A lone histidine, the only one in its chain, sat on the helical face of the target, a bacterial PH domain-containing protein, of which this sequence may be just one domain. Around it lay alanines and other nonpolar residues, bordered by glutamates and arginines. The binder was a nanobody, numbered here sequentially along its chain, with no antibody numbering scheme. Every structure and every change in binding below was computed, and none was measured.

Target sequence: MEDIDSWMEKLEQAEEQIAAAHTVLAELQSELKDAGRKKDMMAIAEVVDRLARYGRLFEDIRSSWTEST

Starting nanobody: QVQLVESGGGLVQAGDSLRLSCAASGLTDSIYAMGWFRQAPGREREFVASIRKFGLIRYGTDSVKGRFAISRDNAKNTMYLQMNSLKPEDTAVYYCAALRTPRGDDEYDYWGQGTQVTVSS

Predicted complex (target, then binder):
């Protein structure tokens, strides 16, 4: 059983999915800005910001798990 | 669009260290991953290291693990490759690359012009 390696793999997979979603929505935010859709752009910007905050937590979690040895 | 400019290459002796820089400009919030590749004459281009948007790092081969370290300064939109304990086999042109869309194939979209690293014995 390689529990910690398996858990780390799942954590990394989740981080990549959050990063992918953030990237797509950041592009959408830029397109809405260019289209002059300010209200829509601001709504998407809030989601983009929350995804970024969640994404940065993965660095802290990964760091914590590697330091536990 | 994204532009990438590498710097920091040069001629050094075996055992020396070099730090490569890659400055990114343009639509950098749209970048999913950045990475370093290298190509020696007569060889296929080789993946060296990458750093994902939120800091996940991957290294290419065991020969570079422990000797090379990738990092990024988000405030400057600049990625670094610290290369320690350099060997003649590290001689290559080093390329900075960026992947905008996570398409699953990891084929990088944007490439710099390359910086020469030459390690003499």
């Amino acid at each position: 059983m390689e529990d910690i390696d398996s858990w780390m793999e799942k954590l990394e997979q989740a981080e990549e999915q959050i990063a992918a979603a953030h990237t797509v929505l950041a592009e959408l935010q830029s397109e809405l800005k260019d289209a002059g859709r300010k209200k829509d752009m601001m709504a998407i910007a809030e989601v983009v910001d929350r995804l970024a905050r969640y994404g940065r937590l993965f660095e802290d979690i990964r760091s914590s798990w590697t330091e536990s040895t | 669009q994204v532009q990438l400019v590498e710097s920091g290459g040069g001629l050094v002796q075996a055992g020396d260290s070099l730090r490569l820089s890659c400055a990114a400009s343009g639509l950098t919030d749209s970048i999913y991953a950045m990475g370093w590749f290298r190509q020696a004459p007569g060889r296929e281009r080789e993946f060296v290291a990458s750093i994902r948007k939120f800091g996940l790092i991957r290294y290419g081969t065991d020969s570079v693990k422990g000797r090379f370290a990738i990092s990024r300064d988000n405030a400057k939109n600049t990625m670094y490759l610290q290369m320690n304990s350099l060997k003649p086999e590290d001689t290559a042109v080093y390329y900075c690359a960026a992947l905008r869309t996570p398409r699953g194939d990891d084929e990088y979209d944007y490439w710099g012009q390359g910086t020469q690293v030459t390690v003499s014995s």

In the starting model, the nanobody's CDR2 loop made most of the contacts. Its Lys53 hydrogen-bonded to target His22 and Thr23, its Phe54 and Leu56 packed against the helices, and its Arg52 and Arg58 formed salt bridges with glutamates. Tyr32 in CDR1 and Arg100 and Pro102 in CDR3 extended the interface. Every replacement was made in the nanobody, and each mutant was compared with the current lead, initially this starting design.

The first mutant combined Phe54 to Tyr with Gly55 to Arg and was expected to be a weaker binder. Phe54 had rested on target Glu15, Ile18, Ala19, His22, Ala52 and Gly55, while the nanobody's own Gly55 only grazed the surface. The mutant could not be placed reliably. Burying a hydroxyl may have been costly, as may bringing a positive charge near target Arg62.

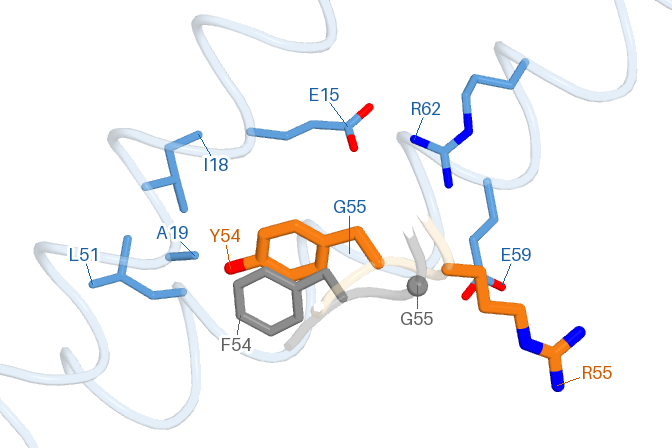
Phe54 to Tyr and Gly55 to Arg, with old side chains gray, new ones orange, and target residues including Ile18, Ala19 and Arg62 blue. The close-ups each come from a single predicted structure, whose polar contacts are dashed; the text follows the consensus of the predictions, so the two can differ.

Leu56 to Ile also gave what was expected to be a weaker binder. The leucine had packed against target Glu12, Glu16 and Arg62, with a backbone hydrogen bond to Glu15. No dependable binding geometry emerged for isoleucine, which is equally large but branches nearer the backbone, suggesting that shape mattered here.

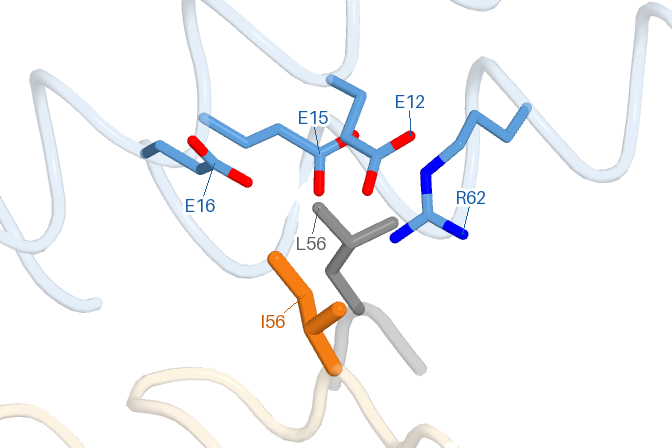
Leu56 to Ile beside target Glu12, Glu15, Glu16 and Arg62.

With Ile31 to Val and Phe54 to Ile together, a weaker binder was expected. Ile31, in CDR1, had only brushed target Thr23, whereas Phe54 had covered a broad, largely nonpolar patch. Isoleucine might not reproduce a flat ring's packing, but the mutant's position was uncertain and either replacement could have been responsible.

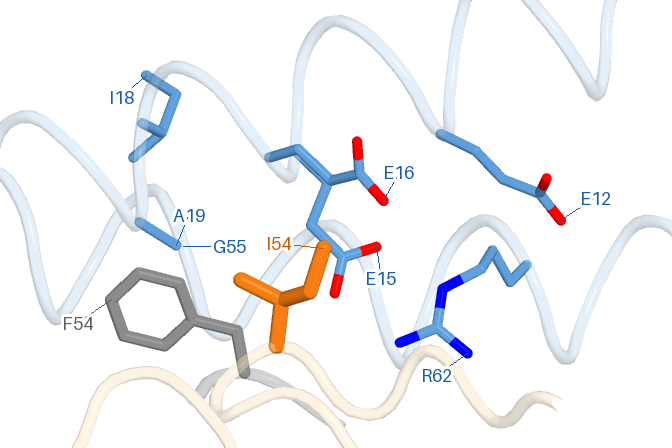
Phe54 to Ile, overlaid on the earlier design's pose, with target Glu15, Ile18, Ala19 and Gly55.

The mutant carrying Lys53 to Leu and Arg100 to Gln was expected to be a weaker binder. Leucine cannot make lysine's side-chain hydrogen bonds to target His22 and Thr23, and neutral glutamine cannot keep arginine's salt bridge to target Glu27. Either loss might explain why no convincing complex was found.

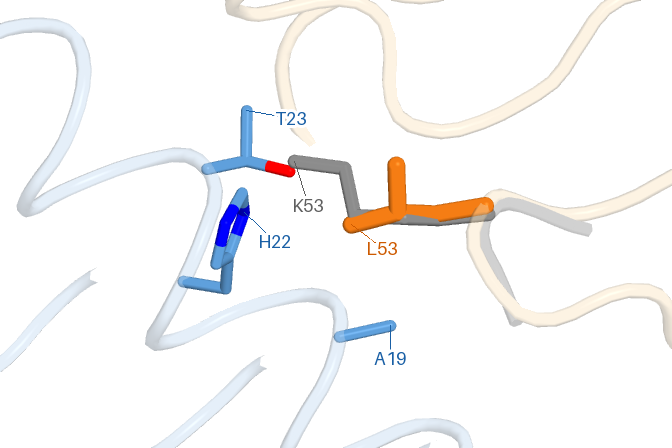
Lys53 to Leu near target Ala19, His22 and Thr23.

Pairing Tyr32 to Pro with Leu56 to Ala produced a mutant expected to be a weaker binder. Tyr32 had lain across target Ala19, Ala20 and Thr23. Both replacements removed packing surface, and proline may also have distorted CDR1, although the model was too uncertain to show new contacts.

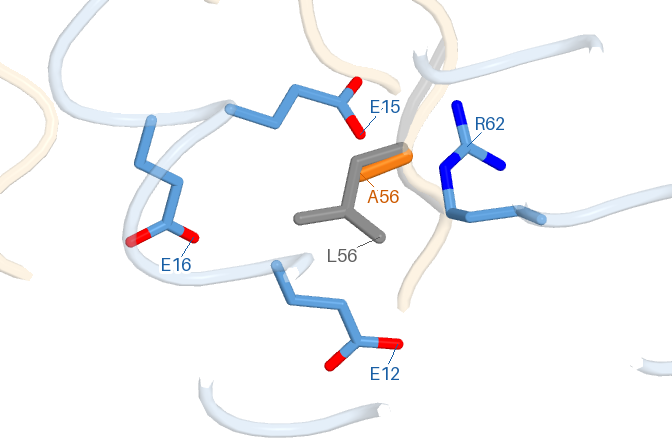
Leu56 to Ala, superimposed on the earlier design's pose, with target Glu12, Glu15, Glu16 and Arg62.

Arg100 to His and Thr101 to Leu, both in CDR3, gave a mutant expected to be a stronger binder. Histidine traded the salt bridge with target Glu27 for a hydrogen bond. Thr101 had made no lasting contact, but leucine reached target Ala20, Thr23 and Val24, while the nanobody's Lys53 stopped packing on Thr23. Covering this mostly nonpolar patch plausibly helped, though the two effects were not separated. This mutant became the current lead.

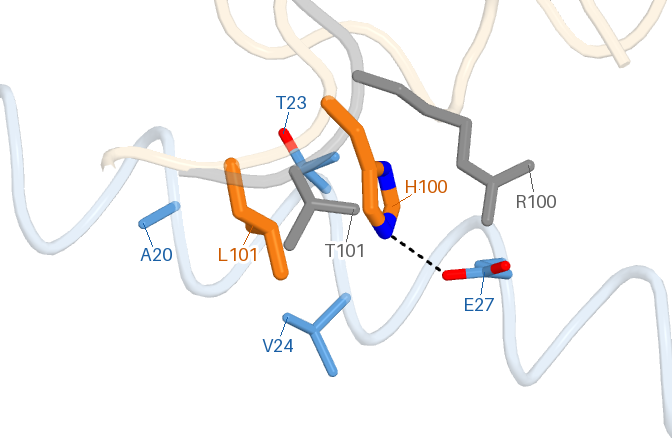
Arg100 to His and Thr101 to Leu facing target Ala20, Thr23, Val24 and Glu27.

A weaker binder was expected from Leu101 to Val. Valine is a carbon shorter and may have fallen short of the target surface that leucine had covered at Ala20, Thr23 and Val24. The prediction did not settle on a trustworthy arrangement.

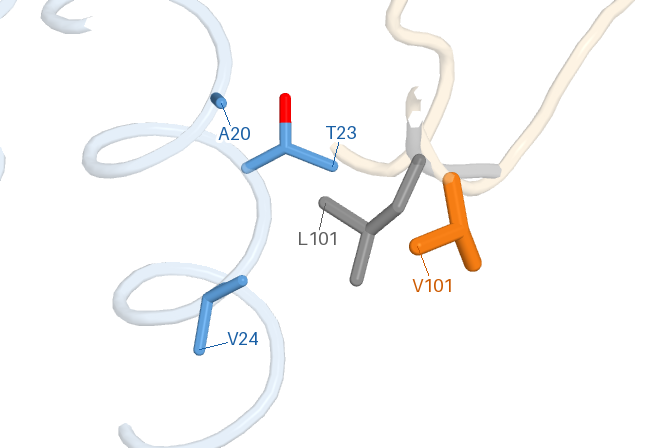
Leu101 to Val opposite target Ala20, Thr23 and Val24.

The CDR2 replacement Ile57 to Thr was expected to make a stronger binder. Neither residue touched the target consistently, so the contacts offered no explanation. Thr57 was carried forward in the current lead.

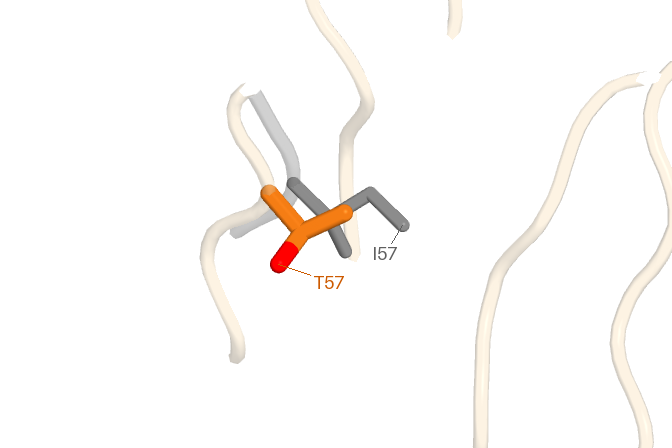
Ile57 to Thr, with no target residue near enough to be drawn.

Lys53 to Leu combined with Phe54 to Lys was expected to yield a much weaker binder. The pair removed the amine that bonded to target His22 and Thr23 and put a charge in place of the ring that covered Ile18 and Ala19. No reliable complex resulted, perhaps because polar and nonpolar groups now faced unsuitable partners.

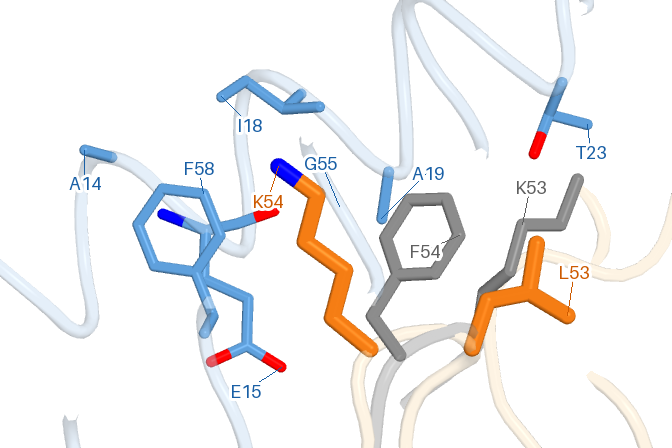
Lys53 to Leu and Phe54 to Lys, laid over the earlier design's pose, with target Ile18, Ala19 and Thr23.

The mutant with Ser30 to Val and Gly55 to Phe was expected to be a weaker binder. Both original residues had been at the margin of the interface, and now valine packed on target Glu27 and phenylalanine on target Glu59. However, the nanobody's Phe54 lost its packing on Glu15 and Ile18, and its Arg52 shifted its salt bridge from Glu16 to Glu15. New peripheral contacts apparently did not repay the disturbance at the center.

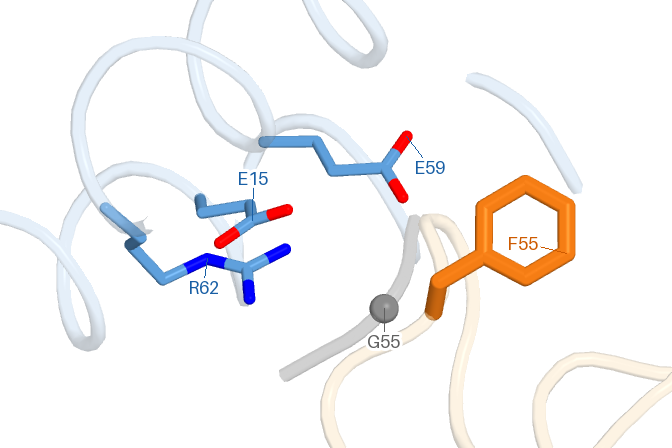
Gly55 to Phe near target Glu15, Glu59 and Arg62.

After Tyr32 to Met, the mutant was expected to be about as strong a binder as the current lead. Methionine covered target Glu16, Ala19 and Ala20, just as tyrosine did in that lead, suggesting that the ring was dispensable. Elsewhere, the nanobody's Arg52 and Lys53 gained packing while Leu56 and Leu101 lost some contact. The lead kept Tyr32.

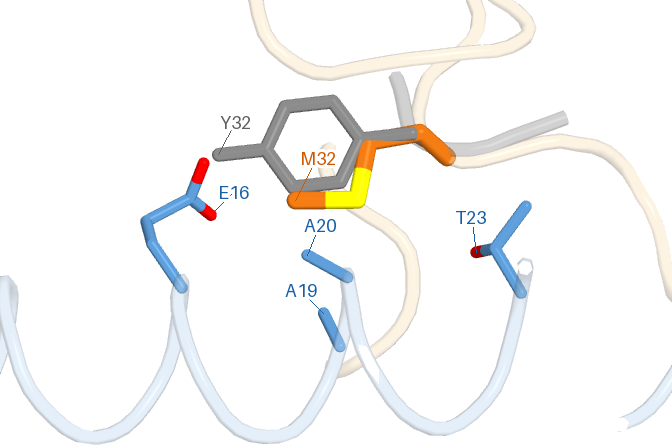
Tyr32 to Met against target Glu16, Ala19, Ala20 and Thr23.

Leu56 to Arg was expected to be a much weaker binder. A positive charge might seem suited to target Glu12, Glu15 and Glu16, but leucine had also packed on target Arg62. Repulsion there, or the loss of nonpolar packing, could explain why the mutant had no well-defined placement.

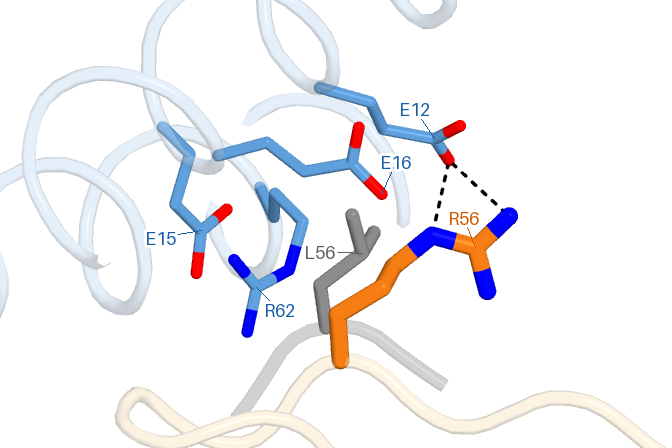
Leu56 to Arg among target Glu12, Glu15, Glu16 and Arg62.

From Gly55 to Asn with Leu101 to Trp, a far weaker binder was expected. Tryptophan may have been too bulky where leucine met target Thr23 and Val24, and losing glycine may have strained the CDR2 backbone. Without a dependable structure, neither idea could be checked.

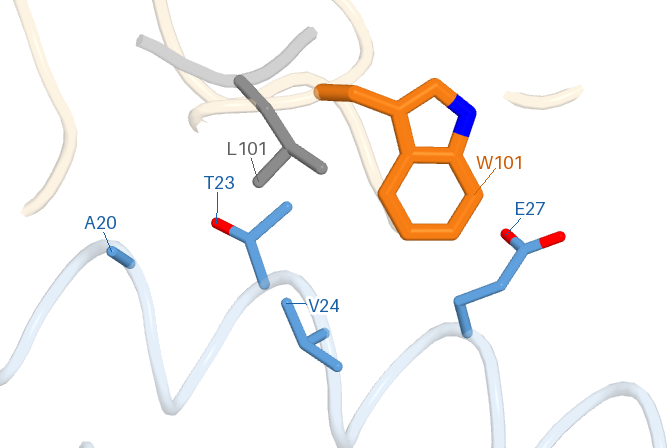
Leu101 to Trp beside target Ala20, Thr23, Val24 and Glu27.

Ile31 to Val, made alone, was expected to give a much weaker binder. Both side chains merely brushed target Thr23, and the only contact lost was between the nanobody's Phe54 and target Glu15. So small a difference hardly explained the outcome, although Ile31 may have helped support the loops.

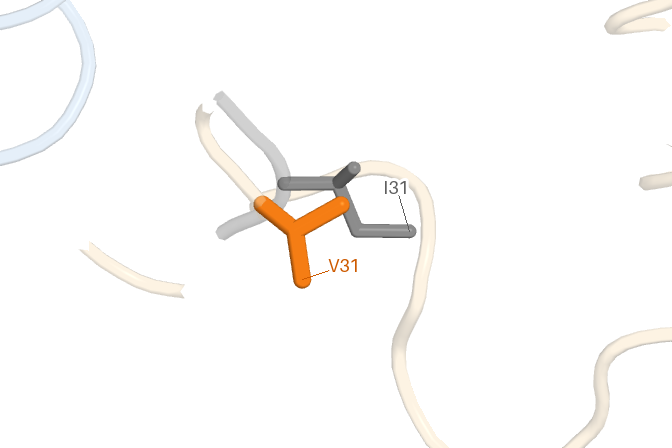
Ile31 to Val, with no target residue close enough to appear.

The combination of Lys53 to Glu and Leu101 to Val was expected to be a far weaker binder. Glutamate replaced the hydrogen-bond donor at target His22 and Thr23 with a negative charge, facing an already acidic helix. No credible complex was obtained, but Val101 had been unfavorable alone, so the charge reversal could not take all the blame.

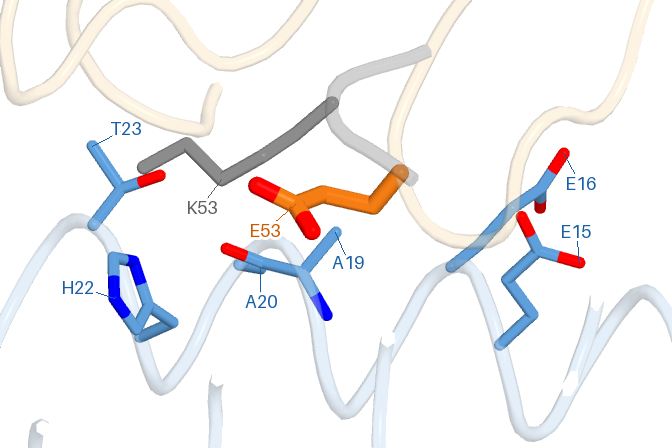
Lys53 to Glu, placed on the earlier design's pose, with target Glu15, Glu16, His22 and Thr23.

Asp29 to Glu together with Arg58 to Lys was expected to make a stronger binder. Both kept their charge. In CDR1, glutamate skimmed target Thr23 and Ala26 as aspartate had, and in CDR2, lysine kept the salt bridge to target Glu16. These unchanged contacts did not account for the gain. Both replacements entered the current lead.

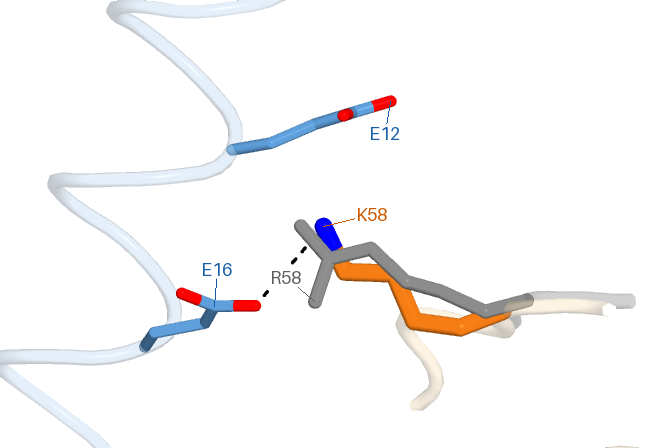
Arg58 to Lys near target Glu12 and Glu16.

Glu29 to Val with Leu56 to Tyr gave what was expected to be a much weaker binder. Glu29 had scarcely met the target, while Leu56 had fitted between target Glu12, Glu16 and Arg62. Tyrosine's shape or hydroxyl may have suited that space poorly, but the mutant could not be positioned with confidence and valine may have contributed.

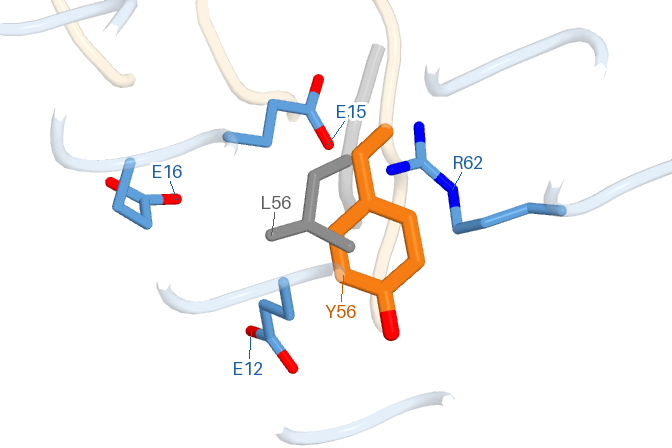
Leu56 to Tyr alongside target Glu12, Glu15, Glu16 and Arg62.

A far weaker binder was expected when the replacement was Leu101 to Ile. Leucine had packed on target Thr23 and Val24, whereas isoleucine only grazed Val24 and Glu27. New packing of the nanobody's Tyr32 on Thr23 evidently did not compensate. Like valine and the original threonine, isoleucine branches next to the backbone, which probably kept its bulk away from the patch.

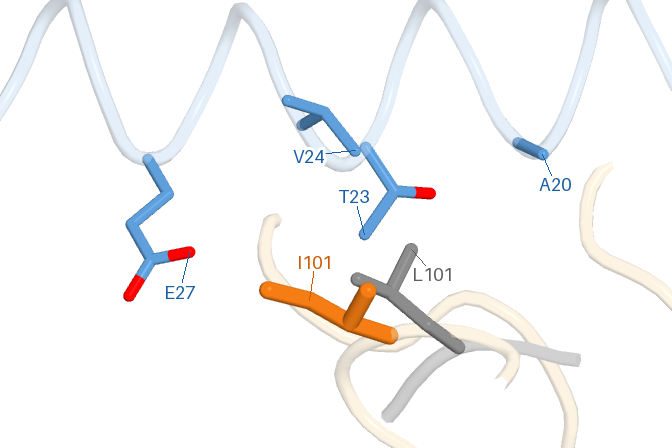
Leu101 to Ile facing target Ala20, Thr23, Val24 and Glu27.

The mutant joining Tyr32 to Met and Leu56 to Trp was expected to be a stronger binder. Methionine preserved the packing on target Glu16, Ala19 and Ala20. Tryptophan gave up leucine's contact with Glu16 and its backbone bond to Glu15, but spread over target Met8, Leu11, Glu12, Glu15 and Arg62. The nanobody's Glu29 gained contacts with target Ala26 and Ser30, and its Arg52 bonded to the backbone of Glu12, while Phe54 lost Glu15 and Lys58 lost its bridge to Glu16. Since Met32 alone had been neutral in an earlier lead, tryptophan's reach to new nonpolar surface was the likelier cause. Both replacements were kept.

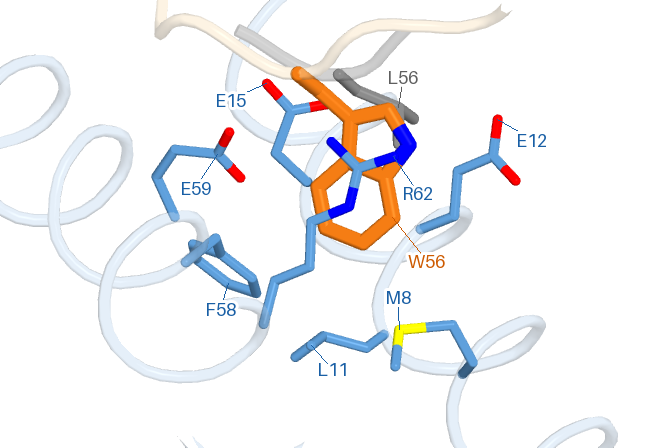
Leu56 to Trp with target Met8, Leu11, Glu12, Glu15 and Arg62.

That mutant was the best design overall, carrying Glu29, Met32, Trp56, Thr57, Lys58, His100 and Leu101. It was expected to be a far stronger binder than the starting nanobody, although its interface was predicted with only moderate confidence.

Final nanobody: QVQLVESGGGLVQAGDSLRLSCAASGLTESIMAMGWFRQAPGREREFVASIRKFGWTKYGTDSVKGRFAISRDNAKNTMYLQMNSLKPEDTAVYYCAALHLPRGDDEYDYWGQGTQVTVSS

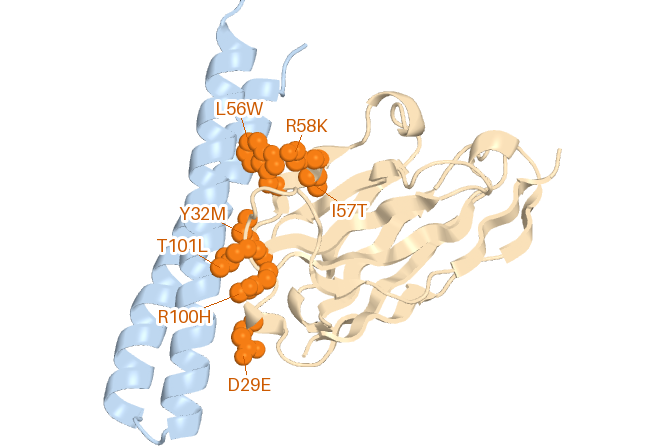
The whole final complex, with the target pale blue, the nanobody pale orange, and side chains that differ from the start as orange spheres.

For this target, the predictions favored nonpolar side chains of particular shapes, with polar partners between them. In the nanobody, Phe54 covered the patch around target Ile18, Ala19 and Ala52, Trp56 reached Met8 and Leu11, and Leu101 lay on Ala20, Thr23 and Val24. Position 32 accepted tyrosine or methionine over the target's alanines. Positive side chains at nanobody positions 52 and 58 met the cluster of target Glu12, Glu15 and Glu16, while Lys53 hydrogen-bonded to His22 and Thr23, and His100 to Glu27. Threonine was preferred to isoleucine at position 57 for no clear reason.

The predictions disfavored valine or isoleucine at nanobody position 101, isoleucine or arginine at 56, and shortening Ile31 despite its slight contact. They also disfavored every mutant that replaced the nanobody's Lys53, Phe54 or Gly55, though each of those carried a second replacement. On this face, they favored a side chain whose shape let it reach a nonpolar patch without unsettling the central CDR2 contacts.